# Mutating a nanobody against a STAS/SEC14 domain-containing protein

The target is a STAS/SEC14 domain-containing protein from an Anaerolineales bacterium.

Target sequence: MAHQFQMQDNGILYVKVSGDFTEAELEDYLTQLNAYLAPLSQDERLESFMDATELSNVSPNVRRAVNDFVKDPRFGKTAVYGTNRFVKVLIDFILRASGRTHMRYFTDKDAAWKWLENSN

Starting nanobody, numbered sequentially along the chain: QVQLQESGGGLVQPGGSLRLSCAASGSTSSILAMGWYRQDPGKGRELVALIFSDGSTEYAGSVKGRFTISRDNAKNTVYLEMSSLKPEDTAVYYCNAATPSRGGLFENFWGQGTQVTVSS

This is the structural model for those sequences.
Amino acid sequence: MAHQFQMQDNGILYVKVSGDFTEAELEDYLTQLNAYLAPLSQDERLESFMDATELSNVSPNVRRAVNDFVKDPRFGKTAVYGTNRFVKVLIDFILRASGRTHMRYFTDKDAAWKWLENSN
Amino acid sequence: QVQLQESGGGLVQPGGSLRLSCAASGSTSSILAMGWYRQDPGKGRELVALIFSDGSTEYAGSVKGRFTISRDNAKNTVYLEMSSLKPEDTAVYYCNAATPSRGGLFENFWGQGTQVTVSS
Repeated sequence: MAHQFQMQDNGILYVKVSGDFTEAELEDYLTQLNAYLAPLSQDERLESFMDATELSNVSPNVRRAVNDFVKDPRFGKTAVYGTNRFVKVLIDFILRASGRTHMRYFTDKDAAWKWLENSN
Repeated sequence: QVQLQESGGGLVQPGGSLRLSCAASGSTSSILAMGWYRQDPGKGRELVALIFSDGSTEYAGSVKGRFTISRDNAKNTVYLEMSSLKPEDTAVYYCNAATPSRGGLFENFWGQGTQVTVSS
């Protein structure tokens, strides 16, 4: 399973997640995500567009690990773009577990990008 | 603890080549990835190239095809071979190593940086 990362010219990280996201991919996924967090100063935030349109499932251990990882205060806004209820459930789980998040779920791609580009 | 020492920076004309080296010492067996980052004055550090423990690599779009990251495991040394250098490549280049930390987090180690200047 390939998850892909691409820093955009506007400074927003594009992340694509596909298929079943299991423990087998977790270390590589978090290592790549860390590569984009590592250079940030305390005043910078990593903003991301997550394309989850091809995501099928996320194992419970992966959900827990990602939820813990995104508590890092250097994470800024994350727009999750998806078209299925599993992505919705994942986002709801992360929101409830963290108590506070800059993550929003979108079914409209243009709305997701507009929200990210509106620095609020 | 991981300690990183960069070398190989310098002044070169456009179209020229340089080879950066990053020697890692200390607790190097736990390193999950090493990378090169660069920073212009007044800007944040940006990822240039990343090499994972399994030998796979990732490159920023602006350097793909011109830069090559490689590793010599016997020497715990990572290299950045830079060719077809452009004035836009002028920056301080930093080596990074990422190791696992508690709770699925990462510890990041940085070198002191080495200046690359591309000037006609």

Every structure and every effect on binding described here is a computer prediction, not a measurement.

## Trial 1: L50Q + F52Y + F106Y

L50Q + F52Y + F106Y is predicted to destabilize the complex relative to the starting design, our initial reference. In CDR2, L50 rests against target A35, whereas glutamine only grazes the surface. Y52 keeps phenylalanine's contacts with target T31 and Q32. In CDR3, Y106 gains hydrogen bonds to target T31 and the E27 backbone but leaves target F69. The new bonds may not repay the lost nonpolar packing.

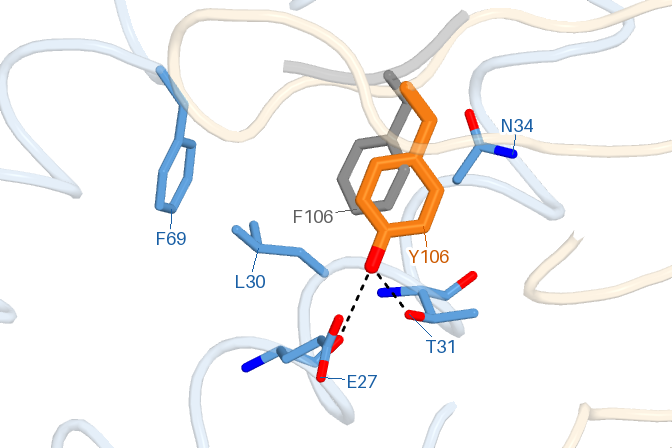
F106Y beside target E27, L30, T31, N34 and F69, with the old side chain gray, the new one orange and target residues blue. Throughout, dashed lines are the polar contacts of just the one model drawn; the description keeps to bonds found in a majority of the models.

## Trial 2: A33D + A98I

A33D + A98I is predicted to be strongly deleterious. In the reference, A33 in CDR1 lightly brushes target T31, and A98 in CDR3 brushes target N34. The variant cannot be placed reliably, so its contacts are unknown. Possibly these sites lack room for a charged or branched side chain.

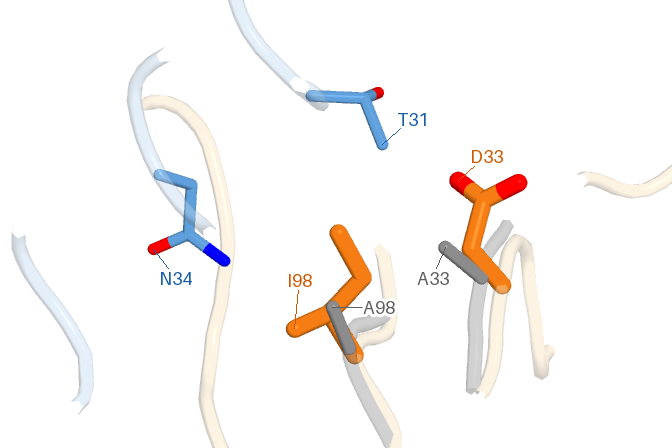
A98I and A33D near target T31 and N34, with the variant laid onto the reference pose.

## Trial 3: D54S + T99V

D54S + T99V is expected to help, and the variant becomes the reference. Neither position 54 in CDR2 nor 99 in CDR3 touches the target consistently, before or after. Elsewhere, binder E58 now meets target Q32, but the contacts offer little explanation. Removing a negative charge might ease the approach to a helix bearing the target's acidic E27 and D28.

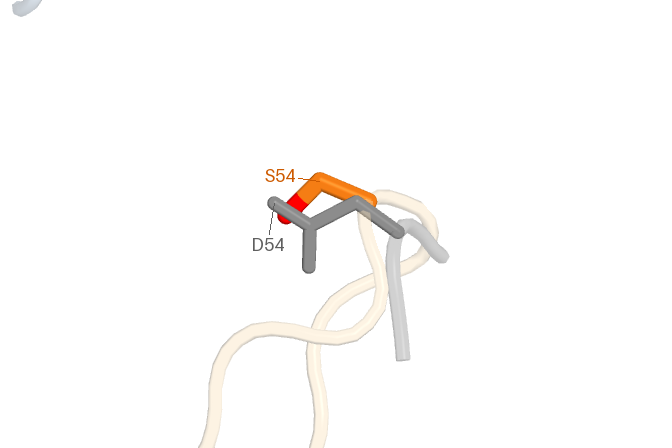
D54S, with no target residue close enough to be drawn.

## Trial 4: L32W + L50N + A98S

L32W + L50N + A98S is predicted to destabilize the complex greatly. W32 in CDR1 lies against target E27 as leucine does, and S98 gains a hydrogen bond to target N34. However, N50 gives up leucine's packing with target Q32 and A35. The binder shifts, and its framework residue Y37 loses a hydrogen bond to the target A35 backbone. As in trial 1, a polar residue at 50 may remove a useful support.

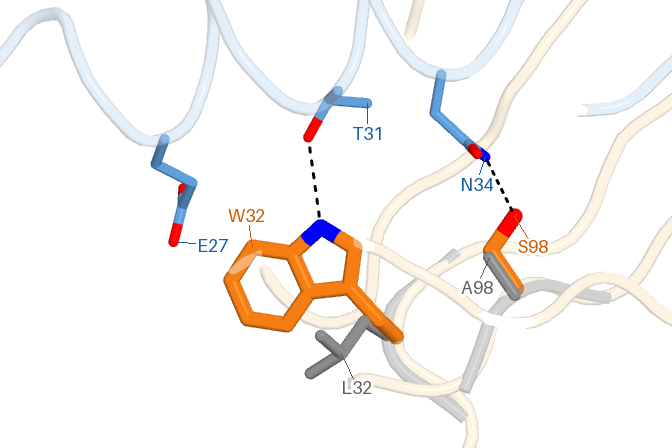
L32W and A98S near target E27, T31 and N34, with the old binder laid onto the new pose.

## Trial 5: A33S + G104K + F106W

A33S + G104K + F106W is predicted to be harmful. S33 stays at the fringe of target T31, and lysine at CDR3 position 104 adds only a faint contact with target D72. W106 hydrogen-bonds to target T31 but loses target F69, which binder L105 picks up. Binder E58 also leaves target Q32. No single cause stands out.

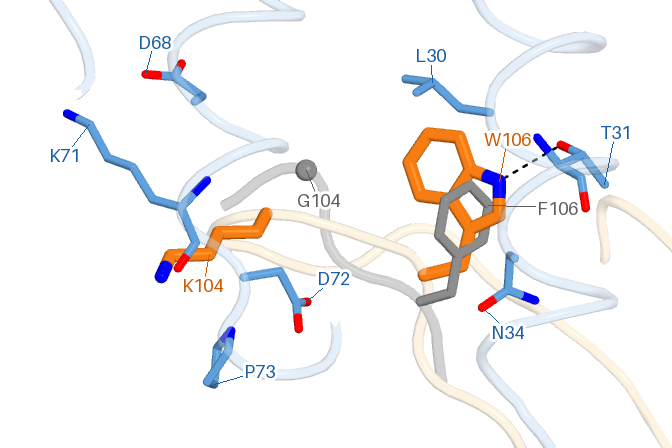
F106W and G104K among target residues including L30, T31, N34, D68 and D72.

## Trial 6: F52Y + G104R + N108F

F52Y + G104R + N108F is expected to hurt badly. In the reference, F52 covers target D28, T31 and Q32, G104 skims target F69, and N108 in CDR3 hydrogen-bonds to target N34 while touching target A38. No dependable arrangement emerges for the variant. A phenylalanine side chain cannot form that hydrogen bond, which makes N108F a plausible contributor.

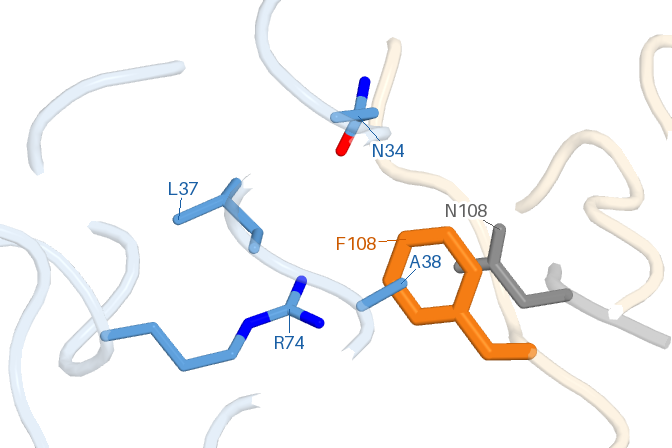
N108F with target N34, L37, A38 and R74.

## Trial 7: F52N + F106L

F52N + F106L is predicted to be neutral, so the reference stays. N52 trades broad aromatic packing for a hydrogen bond to target D28. L106 retains target T31 and N34 but no longer reaches L30 or F69. Its neighbour L105 settles against target L37 and F69, perhaps compensating. Neither ring appears indispensable here.

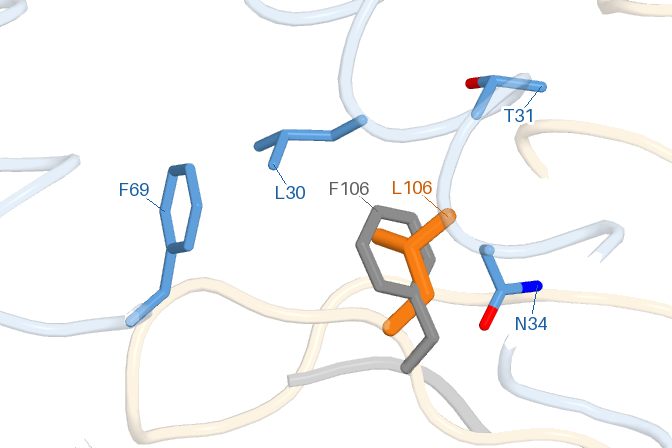
F106L beside target L30, T31, N34 and F69.

## Trial 8: L32Q + A98Y

L32Q + A98Y is predicted to be deleterious. Glutamine at binder position 32 keeps target E27 and adds T31, while Y98 presses against target T31 and N34, where alanine makes little contact. Binder F106 meanwhile loses target T31. The tyrosine may compete for surface that is already well covered, so added contact need not mean a better fit.

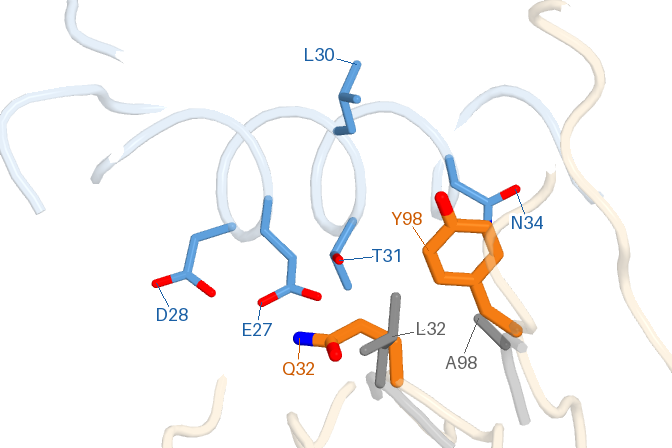
L32Q and A98Y facing target E27, D28, L30, T31 and N34.

## Trial 9: A98T + N108Q

For A98T + N108Q, the prediction is a large destabilization. T98, like alanine, only grazes target N34. Q108 still lies against target A38 but loses the hydrogen bond to target N34. Glutamine carries the same amide as asparagine on a longer arm, suggesting that reach matters here, although the branched threonine could also contribute.

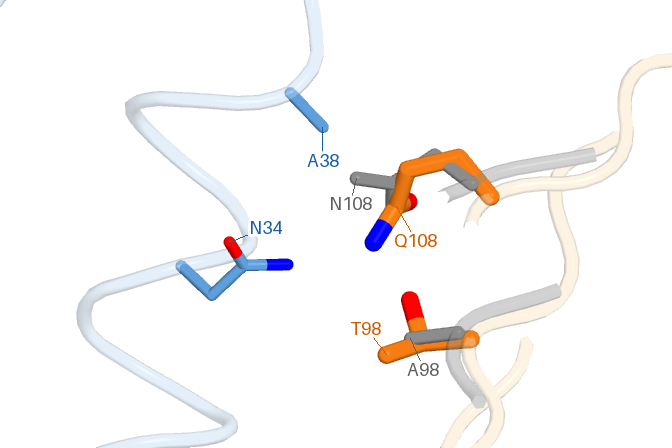
N108Q and A98T next to target N34 and A38.

## Trial 10: L32R + E58Y + F106T

L32R + E58Y + F106T is predicted to be very harmful. R32 adds a salt bridge to target E27, and CDR2 position 58 exchanges packing against target Q32 for a hydrogen bond to target Y36. The small T106, however, keeps only target N34, abandoning L30, T31 and F69. That loss may contribute, but the contacts alone do not identify the culprit.

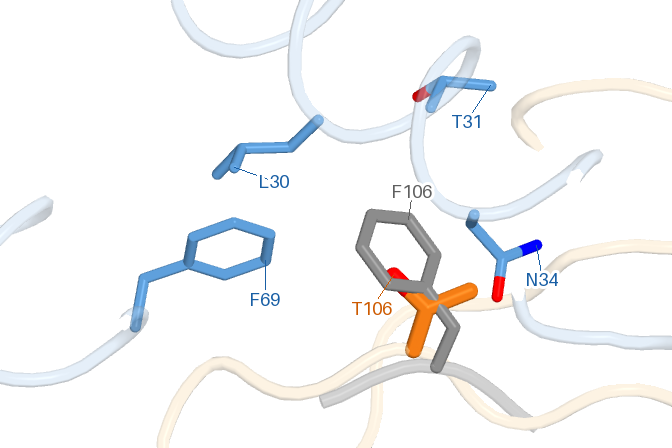
F106T with target L30, T31, N34 and F69.

## Trial 11: E58S + F106K + N108Q

E58S + F106K + N108Q is expected to hurt severely. S58 scarcely reaches target Q32, and K106 loses target F69 while placing a charged side chain beside the target's nonpolar L30. Q108 again lacks the hydrogen bond to target N34. Seeing this with different companion mutations strengthens the case for asparagine.

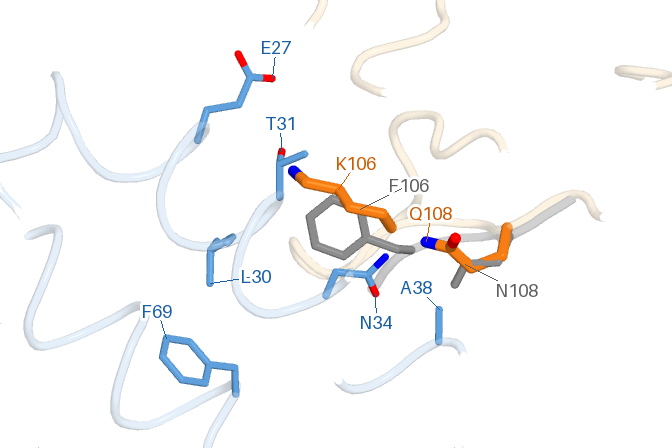
F106K and N108Q among target E27, L30, T31, N34, A38 and F69.

## Trial 12: E58T + F106E

E58T + F106E is predicted to be harmless but brings no gain and is not kept. T58 loosens the contact with target Q32. E106 gives up target L30 and F69 but hydrogen-bonds to target T31, including its backbone. As in trial 7, binder L105 takes up target L37 and F69. Together these gains may offset the missing ring.

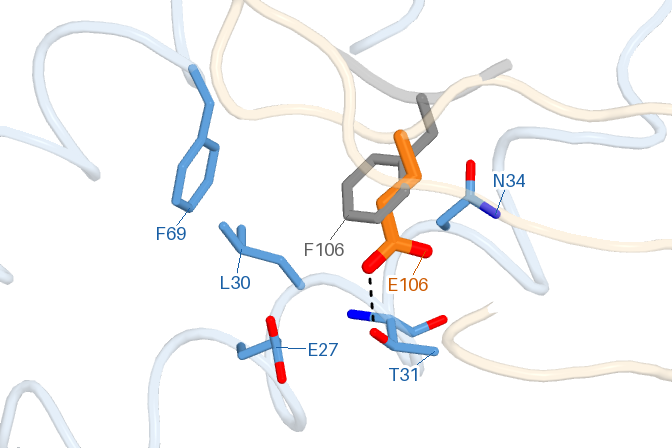
F106E beside target E27, L30, T31, N34 and F69.

## Trial 13: L32K + G104Y + L105Y

L32K + G104Y + L105Y is predicted to stabilize the complex, and this variant becomes the reference. Where leucine simply leans on target E27, K32 forms salt bridges with target E27 and D28 and also touches T31. Y104 spreads across target L26, L30, A65 and D68, a surface that glycine has no side chain to reach. Y105 meets target D72, whereas the previous reference's L105 has no consistent partner.

Charge pairing and an aromatic ring bridging two helices are both plausible sources of the gain, but their effects cannot be separated here.

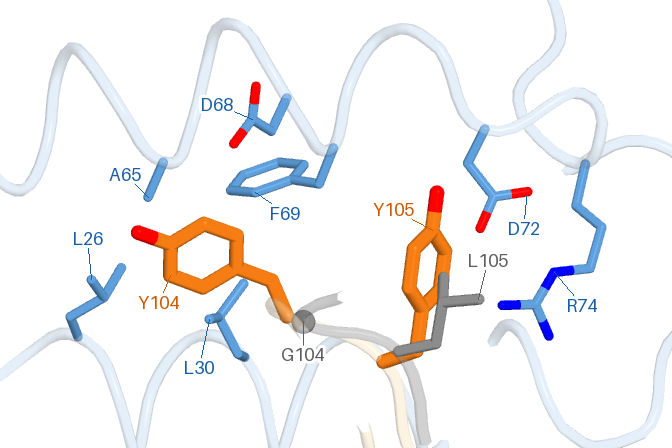
G104Y and L105Y with target L26, L30, A65, D68, F69, D72 and R74.

## Trial 14: R102G + Y105K

The predicted effect of R102G + Y105K is neutral, leaving the reference unchanged. CDR3 position 102 makes no lasting contact as either residue. K105 loses tyrosine's contact with target D72 and forms no salt bridge despite the opposite charges. This suggests that the preceding gain owes more to K32 or Y104 than to Y105.

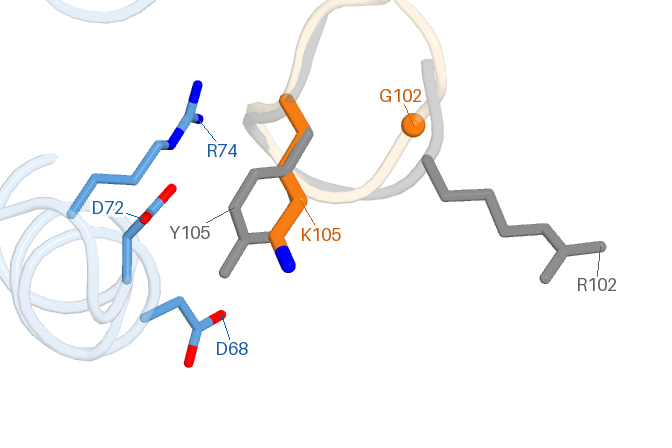
Y105K and R102G with target D68, D72 and R74.

## Trial 15: M34V + E58N

M34V + E58N is expected neither to help nor to hurt, and is not carried forward. Binder position 34 in CDR1 has no regular target partner either way. N58 replaces glutamate's packing against target Q32 with glancing contacts to target F5, Q32 and Y36. As in trial 12, that packing seems expendable.

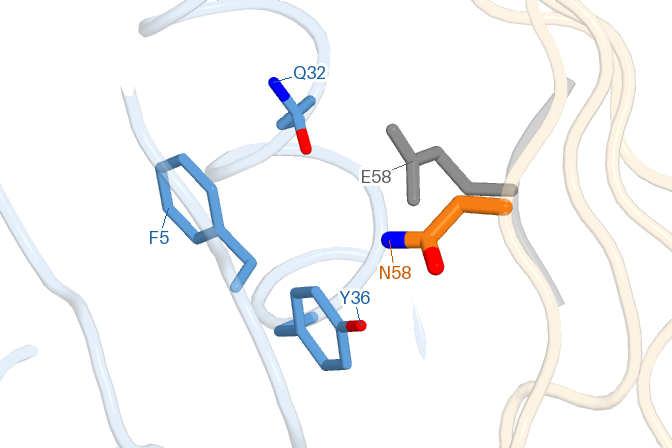
E58N near target F5, Q32 and Y36.

## Trial 16: F52D + F106M

F52D + F106M is predicted to be neutral, and the reference stands. D52 loses the ring's packing and puts a negative charge near target D28, while M106 keeps target N34 but loses L30 and T31. Binder E58 gains packing and a hydrogen bond with target Y36, which may compensate, though the contacts do not fully explain this tolerance.

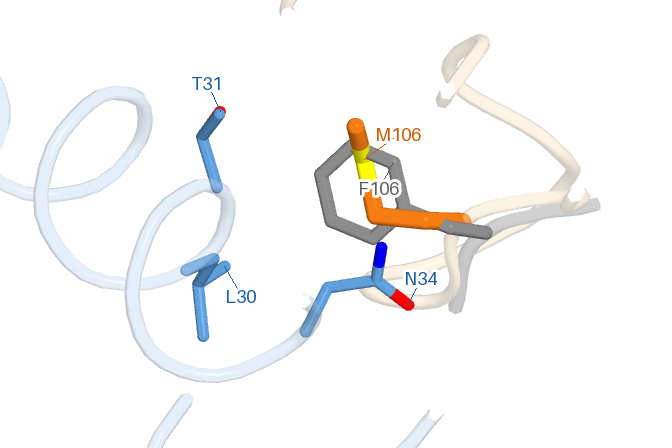
F106M beside target L30, T31 and N34.

## The resulting design: L32K + D54S + T99V + G104Y + L105Y

The best design is the trial 13 variant, which also carries the mutations from trial 3. It is predicted to form a far more stable complex than the starting nanobody, and its interface is modelled with confidence.

Final sequence: QVQLQESGGGLVQPGGSLRLSCAASGSTSSIKAMGWYRQDPGKGRELVALIFSSGSTEYAGSVKGRFTISRDNAKNTVYLEMSSLKPEDTAVYYCNAAVPSRGYYFENFWGQGTQVTVSS

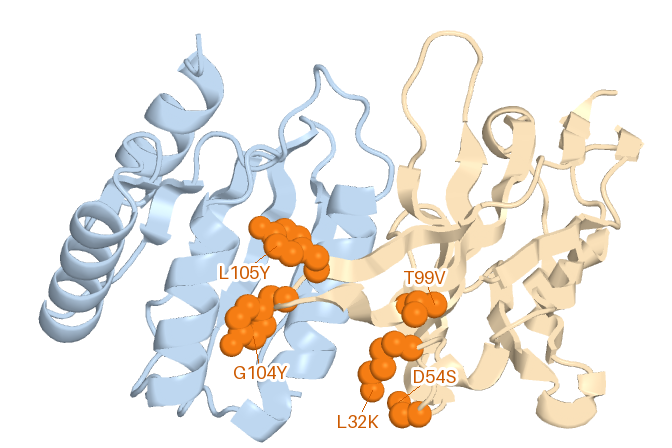
The whole final complex, with the target pale blue, the binder pale orange and side chains that differ from the start as orange spheres.

## What this target wants from a binder

The predictions favor a binder that follows the target helix from L26 to A38 and reaches across to target A65 and D68. Because every trial combines mutations, preferences at single positions remain inferences.

At the acidic end of that helix, they favor lysine at binder position 32 together with tyrosine at 104. Positive charge alone is no guarantee, since variants with R32, K104 or R104 fare worse. Farther along, they favor keeping binder N108 for its hydrogen bond to target N34, a small alanine at 98, and nonpolar L50 over target A35. Framework residues Y37, L47 and W110, never varied, complete the interface around target A35 to P39.

Binder positions 52, 58, 105 and 106 are more forgiving. F106 covers target L30, T31 and N34, yet leucine, glutamate and methionine appear there in neutral variants, while tyrosine, tryptophan, threonine and lysine appear in variants predicted to be harmful.

The predictions argue against enlarging binder A98, replacing N108 or making position 50 polar, and against counting on a new hydrogen bond to repay lost packing.